The binder covered a patch of strands and loops on a Spore coat protein U/FanG domain-containing protein from Erythrobacteraceae. The strands offered several small side chains and accessible backbone, while the loops added a proline, a valine and a pair of neighbouring glutamates. All structures and binding effects described here were computed, not measured.

Target sequence: MDDQSTFGHNWNEMKPIFAFSAAITAITFCTPAEARQTEAVLHVSAVVEESCSVNANPLDFALNTTANASAHGQASIDLSCSGPTAFEIALDTGQNGARRMLDSASGQTLAYEIYSDAARKVRWGNASGVDTVAGAADAHGKATLTAYGATFANVERVAAGTYSDAVVVTVNF

Starting binder sequence: DEEEIIKKIKKLIKELKKLEKLLKEKKFKEAFKLKQKIKKEIKEEFGDNPKAYAFALKLYFKVGEKFLN

The two are predicted to dock like this:
Amino acid sequence: MDDQSTFGHNWNEMKPIFAFSAAITAITFCTPAEARQTEAVLHVSAVVEESCSVNANPLDFALNTTANASAHGQASIDLSCSGPTAFEIALDTGQNGARRMLDSASGQTLAYEIYSDAARKVRWGNASGVDTVAGAADAHGKATLTAYGATFANVERVAAGTYSDAVVVTVNF
Amino acid sequence: DEEEIIKKIKKLIKELKKLEKLLKEKKFKEAFKLKQKIKKEIKEEFGDNPKAYAFALKLYFKVGEKFLN
Repeated sequence: MDDQSTFGHNWNEMKPIFAFSAAITAITFCTPAEARQTEAVLHVSAVVEESCSVNANPLDFALNTTANASAHGQASIDLSCSGPTAFEIALDTGQNGARRMLDSASGQTLAYEIYSDAARKVRWGNASGVDTVAGAADAHGKATLTAYGATFANVERVAAGTYSDAVVVTVNF
Repeated sequence: DEEEIIKKIKKLIKELKKLEKLLKEKKFKEAFKLKQKIKKEIKEEFGDNPKAYAFALKLYFKVGEKFLN
């Protein structure tokens, strides 16, 4: 018995060759010498998509109620992409409907606007190909854009309070 | 057939050269529009042929690296 199970395990078998141990040696001699082979090509591929992340710094206004003038502010929008790429950036109308900062304590609002140019003549919006801003990330995948903000002149008294809004920045690439 | 794929690749190369030119000239609106068109064409024209698709994407990504260096 011991036979065919020694744990190492064996071989075994069987064939007619199993009838002679020397055949095992002959089989191993034949098999190591020149194994016939077949081969194929496994094609391997992957799609690595472009990626971008965006960080928008706060847009703050310094109100000058004594000058009764439009307050200006600006903020940087920093883009980090996986490599150089063309992009389009859209800015929505905010959380208070139509670019308004809200003082939650009083419920009063203060209207503002965001522009793509320093002269504040070109509104930055979310209509693709119309009022969005296009650009390209550099060789390191970086881009910085400036959002130029303005409040309207103090045509009505500005009540004291904390006025805020949140604008969603969308990067298409 | 193979001739059709070669025609599509030649068209893609021509569009990628145009994209490179637009980016060098800082015509970013036009460049973004063309880029989106090219991305769509690559998927539609080569999406069913993994080998051609991978080649087309390689060409596309090389343009991105090239125009900004």

This 69-residue minibinder faced the target with its second and third helices. On helix 2, F28 lay against target A134, G135 and A136, and F32 against target A86, F87, E88 and N172, while K35 and K39 made polar contacts. Helix 3 ran from Y53 and L57 on target V47, through Y60 and F61 on target E50, to F67 on target A136 and L68 on target P84, D138 and A139. Each variant was made by editing the best binder so far, called the reference, and was compared with it.

The first variant combined F28->L, F32->Y and K35->R, and predicted affinity decreased sharply. In the reference, both phenylalanines rested on target strands, and binder K35 formed a salt bridge with target E50 and hydrogen bonds with target T85 and the A86 backbone. The variant could not be placed reliably on the target. Side-chain shape may have mattered even in these conservative swaps, but no single edit could be blamed.

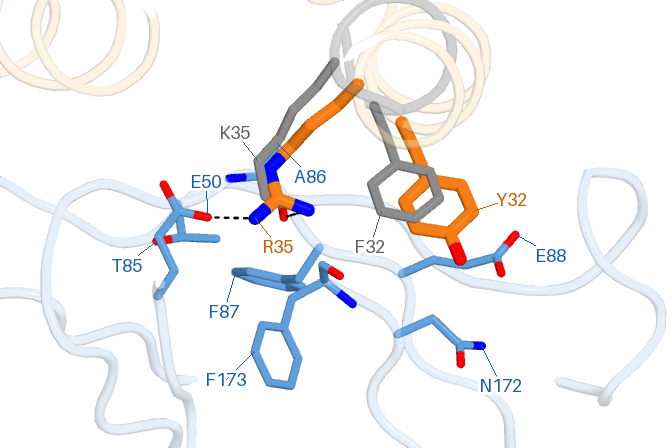
Binder edits F32->Y and K35->R near target E50, T85, A86 and F87, with old side chains in gray, new ones in orange and target residues in blue. Throughout, dashed lines are the polar contacts of just the one model drawn; a bond that most other predictions lack is treated as absent in the text.

With K39->E, Y60->F and E65->P, the design was less likely to bind, by the model. The edits removed the groups that had donated hydrogen bonds from binder K39 to the target F173 backbone and from binder Y60 to target E50. No trustworthy complex emerged, so charge repulsion, lost hydrogen bonds and a helix distorted by proline all remained possible causes.

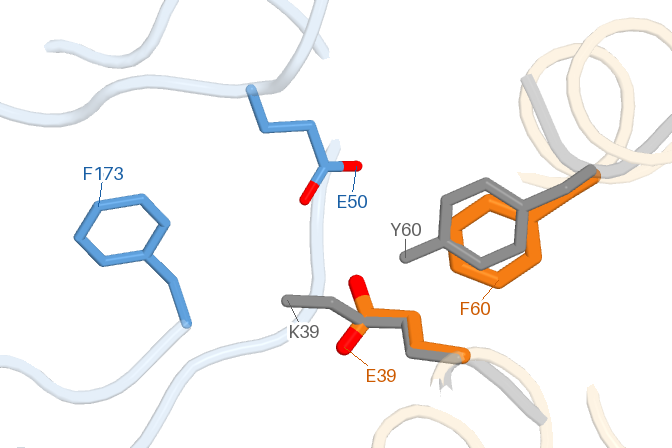
Binder edits K39->E and Y60->F beside target E50 and F173.

The single edit G64->F was predicted to be beneficial. Glycine, on helix 3, had only grazed target P84, whereas phenylalanine packed against target P84 and T85. Aromatic rings sit well on proline, and this one probably filled space that glycine had left empty; replacing a flexible glycine may also have steadied the helix. This variant became the reference.

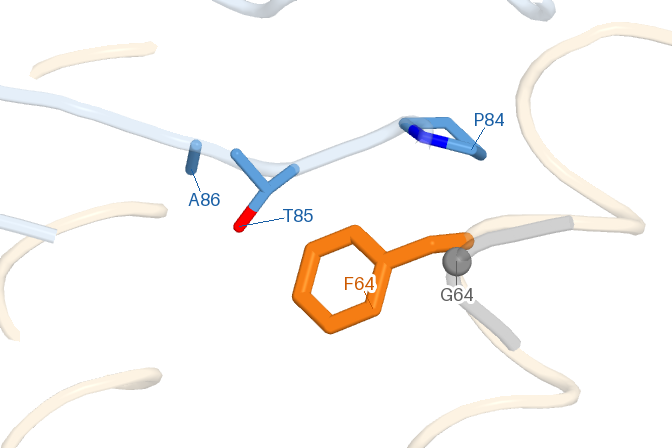
Binder edit G64->F with target P84, T85 and A86.

L23->K, on helix 1, was predicted to be strongly deleterious. The leucine had made only marginal contact with target A86, too little to explain the result, and the variant had no dependable bound structure. A charge here may have disturbed the packing of the binder's own helices.

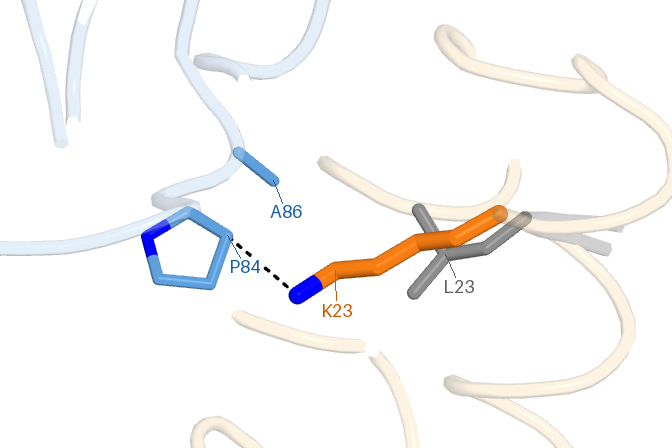
Binder edit L23->K near target P84 and A86.

After E65->W, predicted affinity increased greatly. The glutamate had scarcely reached target P84, but tryptophan lay against both P84 and A139 of the target. A broad ring presumably suited these nonpolar loop residues better than a carboxylate, which is costly to remove from water. Although a salt bridge from binder K39 to target E50 was lost, the edit was kept, and the reference now carried F64 and W65.

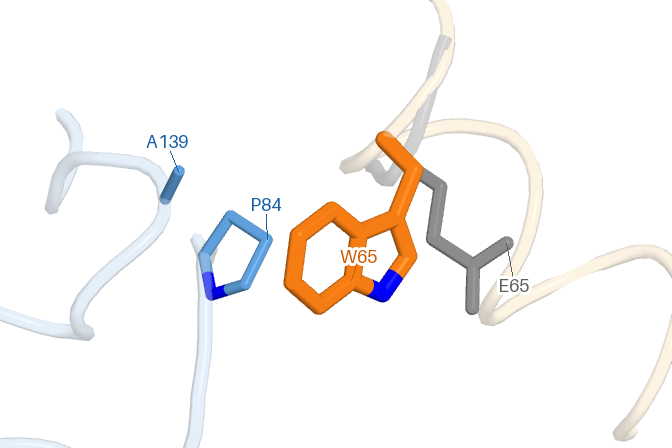
Binder edit E65->W with target P84 and A139.

Together, F28->R, F61->S and L68->Y made binding much less likely, by the model. Binder R28 kept target A134 and G135 but lost A136, and neither S61 nor the unedited Y60 packed against target E50. Binder Y68 added contact with target D138 and a hydrogen bond to the target A137 backbone, which apparently could not offset the aromatic packing lost elsewhere.

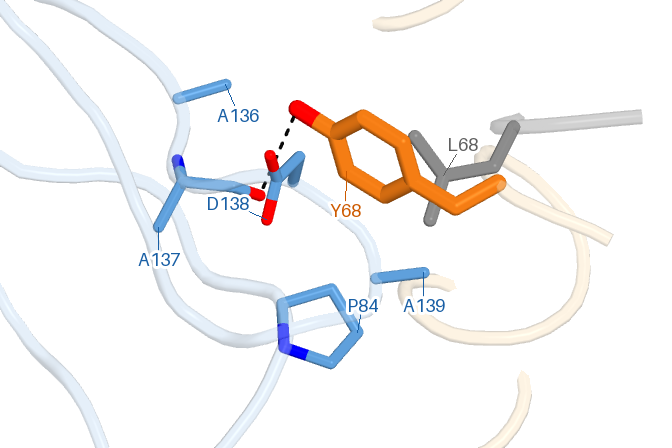
Binder edit L68->Y among target P84, A137, D138 and A139.

A variant carrying F32->L, K35->G and L68->F showed a large decrease in predicted affinity. It gave up the ring that had covered target F87, E88 and N172 and the lysine that had linked target E50, T85 and A86, and it enlarged a side chain next to target P84. Any of these could have contributed, and the binder's position was too uncertain to reveal new contacts.

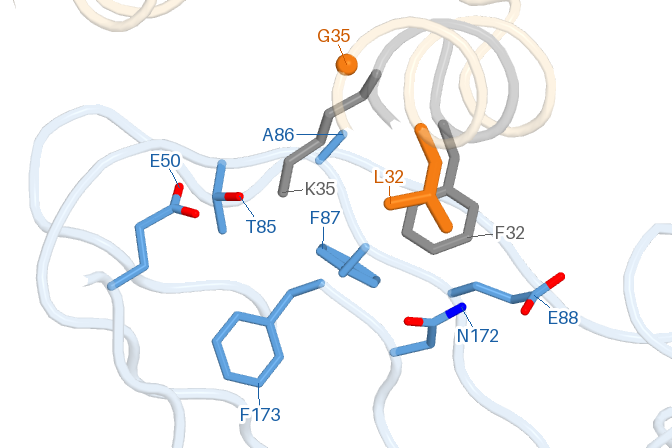
Binder edits F32->L and K35->G near target E50, T85, F87 and N172.

L57->Y was predicted to be neutral. Tyrosine preserved the leucine's contact with target V47 and extended to target E49. Elsewhere, binder Y53 gained contact with target V47, and binder K39 traded its hydrogen bond to the target F173 backbone for a salt bridge with target E50. These changes seemingly added little on balance, and the reference kept its leucine.

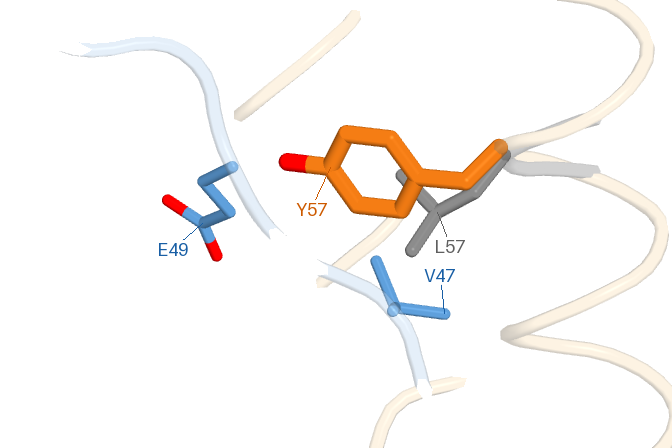
Binder edit L57->Y beside target V47 and E49.

Predicted affinity fell steeply with F28->L, K35->Y and W65->F. Smaller side chains replaced those that had covered target A134 to A136 and target P84 and A139, and tyrosine lacked the charge to pair with target E50. With no credible complex to inspect, the loss could not be divided among the edits.

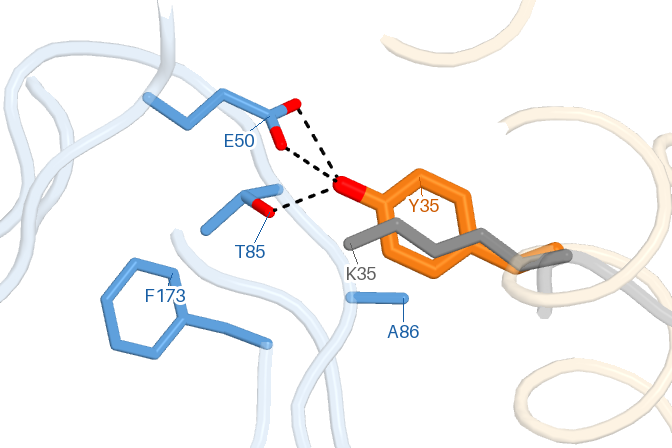
Binder edit K35->Y with target E50, T85, A86 and F173.

The combination F28->I, F32->Y and F64->Q was predicted to be highly deleterious. Each edit altered a phenylalanine that had rested on the target, including the one over target P84 and T85. The model found no convincing bound arrangement, so poorer shape fit and added polarity were only plausible explanations.

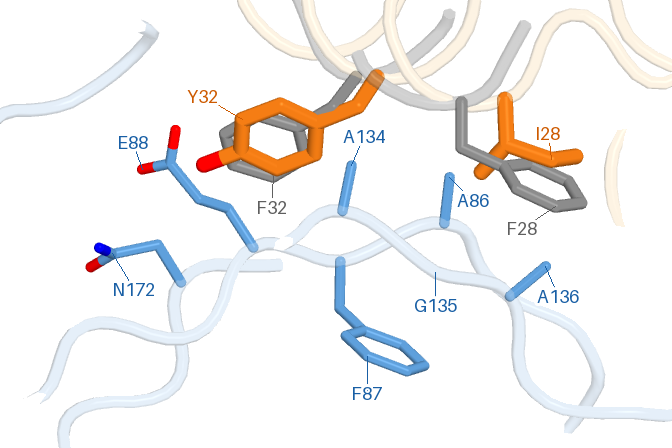
Binder edits F32->Y and F28->I near target F87, E88, N172 and A134 to A136.

F32->S alone greatly decreased predicted affinity. The phenylalanine had packed against target F87, E88 and N172, which serine merely brushed, and a salt bridge gained between binder K39 and target E50 did not compensate. This variant isolated binder position 32 and suggested that it needed a large side chain to span the target strands.

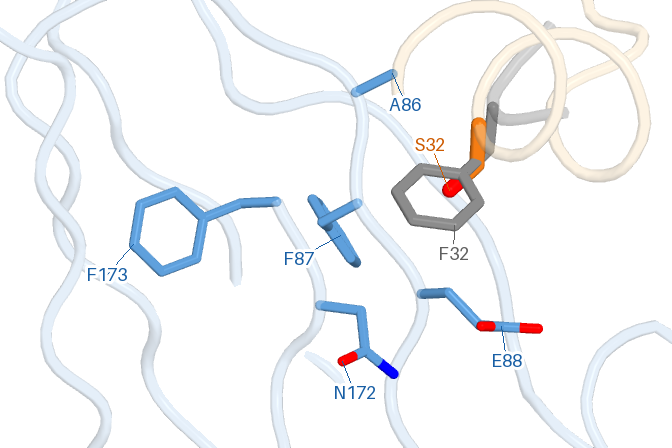
Binder edit F32->S with target A86, F87, E88 and N172.

With F61->K, F64->G and W65->E, the design was far less likely to bind, by the model. Binder positions 64 and 65 returned to their starting residues and hardly touched target P84, which probably undid the earlier gains. Binder K61 lost the phenylalanine's packing on target E50 and, despite its complementary charge, made no lasting contact.

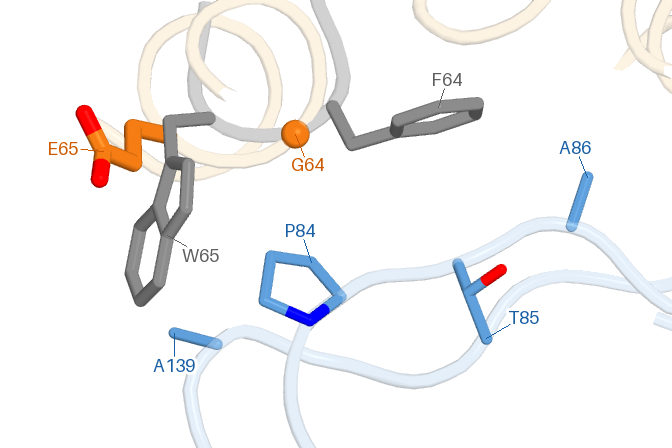
Binder edits F64->G and W65->E near target P84, T85, A86 and A139.

Predicted affinity increased with E30->K, L57->Y and F61->R. Binder R61 replaced packing on target E50 with a salt bridge to it and hydrogen-bonded to the target P84 backbone, as suits a guanidinium group with several donors. Binder Y57 covered target V47 and E49 and hydrogen-bonded to the target E50 backbone, while position 30 had no persistent contact before or after. Binder K39 also paired with target E50, and binder Y53 gained packing on target V47 and a hydrogen bond to target E49.

Since L57->Y alone had been neutral, the arginine was a plausible contributor, but cooperation with the tyrosine or a longer-range charge effect of K30 could not be excluded. All three edits entered the reference.

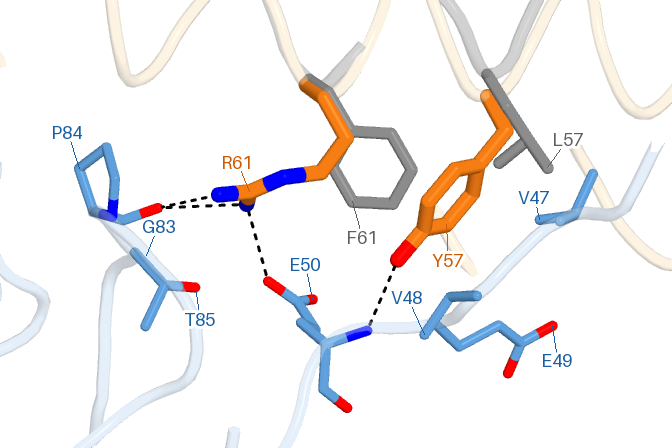
Binder edits L57->Y and F61->R with target V47, E49, E50 and P84.

Y57->R was predicted to be strongly deleterious. Arginine still touched target V47 and formed a salt bridge with target E49, but it lost the ring's packing on that glutamate and the hydrogen bond to the target E50 backbone. As leucine had also served here, the position seemed to prefer nonpolar bulk to an extra ion pair.

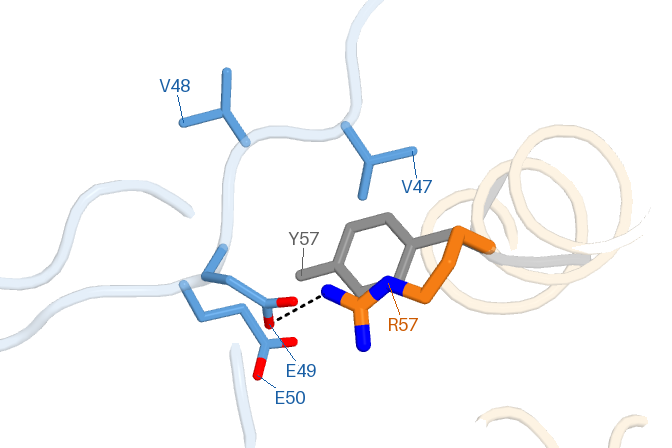
Binder edit Y57->R beside target V47, E49 and E50.

Y60->F left predicted affinity about the same. Without the hydroxyl, the hydrogen bond to target E50 vanished and the ring made only faint contact. Perhaps binder K35, K39 and R61 already satisfied that glutamate. This hinted that K39->E or E65->P had caused the earlier decrease involving Y60->F, although the background differed. The reference retained Y60.

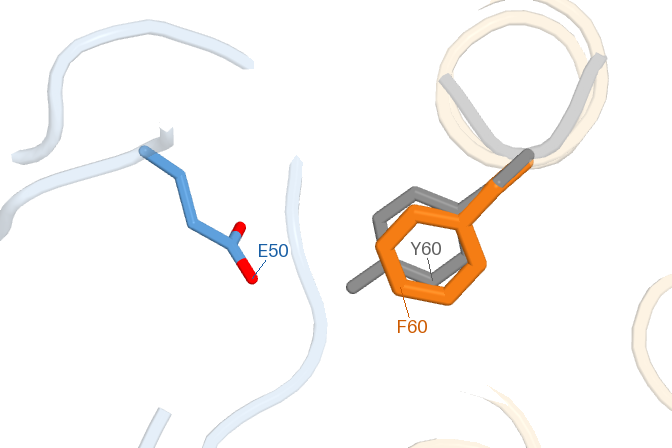
Binder edit Y60->F next to target E50.

F32->N made the design less likely to bind, by the model. Asparagine kept contact with target F87 but lost the ring's packing on target A86, E88 and N172. Like serine, it was probably too small and polar to cover this surface.

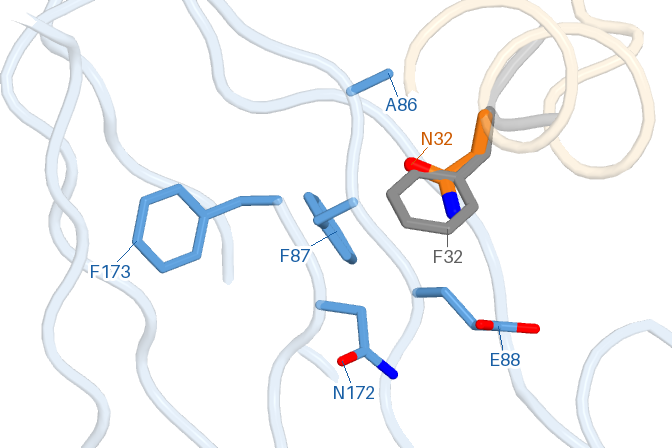
Binder edit F32->N with target A86, F87, E88 and N172.

Combining Y53->E, Y57->I and F64->K brought a large decrease in predicted affinity. None of the new side chains held a stable contact, whereas the tyrosines had engaged target V47 and E49 and the phenylalanine target P84 to A86. Binder K39 and R61 lost their salt bridges to target E50, and binder K29 its hydrogen bond to the target V130 backbone. New contacts from binder R61 to the target V48 backbone and from binder W65 to target T85 and A86 suggested a shifted interface.

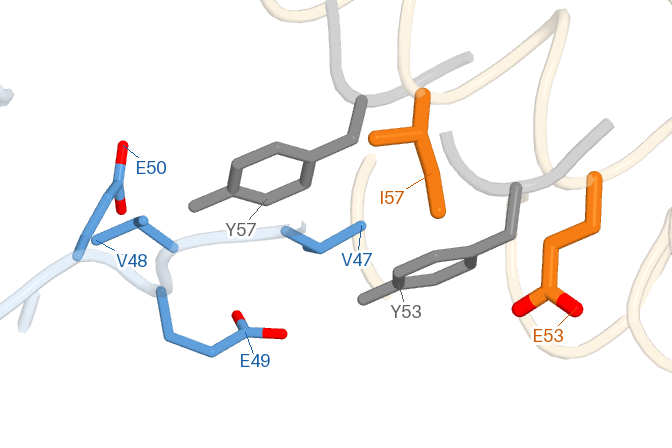
Binder edits Y57->I and Y53->E near target V47, V48, E49 and E50.

The best design overall carried E30->K, L57->Y, F61->R, G64->F and E65->W. Its predicted affinity was far above that of the start, and its interface was modelled with confidence.

Final binder sequence: DEEEIIKKIKKLIKELKKLEKLLKEKKFKKAFKLKQKIKKEIKEEFGDNPKAYAFAYKLYRKVFWKFLN

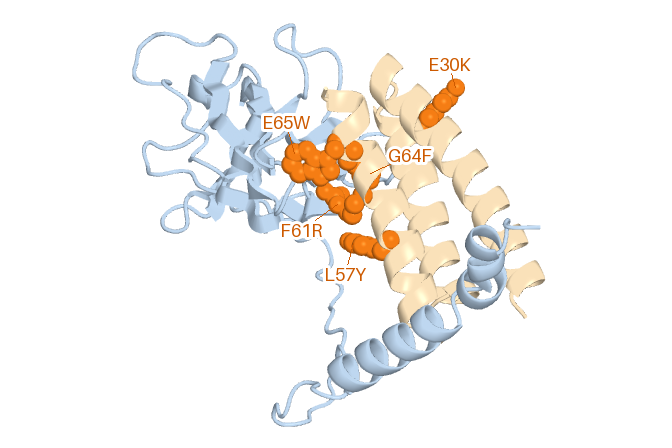
The whole final complex, with the target in pale blue, the binder in pale orange and side chains that differ from the start as orange spheres.

For this target, the predictions favored aromatic packing combined with positive charge around target E50. The clearest support was for large rings at binder positions 64 and 65, over target P84, and for phenylalanine at 32, across target A86, F87, E88 and N172. Binder F28 on target A134 to A136, and binder K35, K39 and R61 around target E50, also carried the interface, though they were edited only in combinations. Binder position 57 suited tyrosine or leucine against target V47, with Y53 alongside, and position 60 accepted tyrosine or phenylalanine. The predictions disfavored small polar residues at binder position 32, arginine at 57, lysine at 23, and replacing several interface rings at once.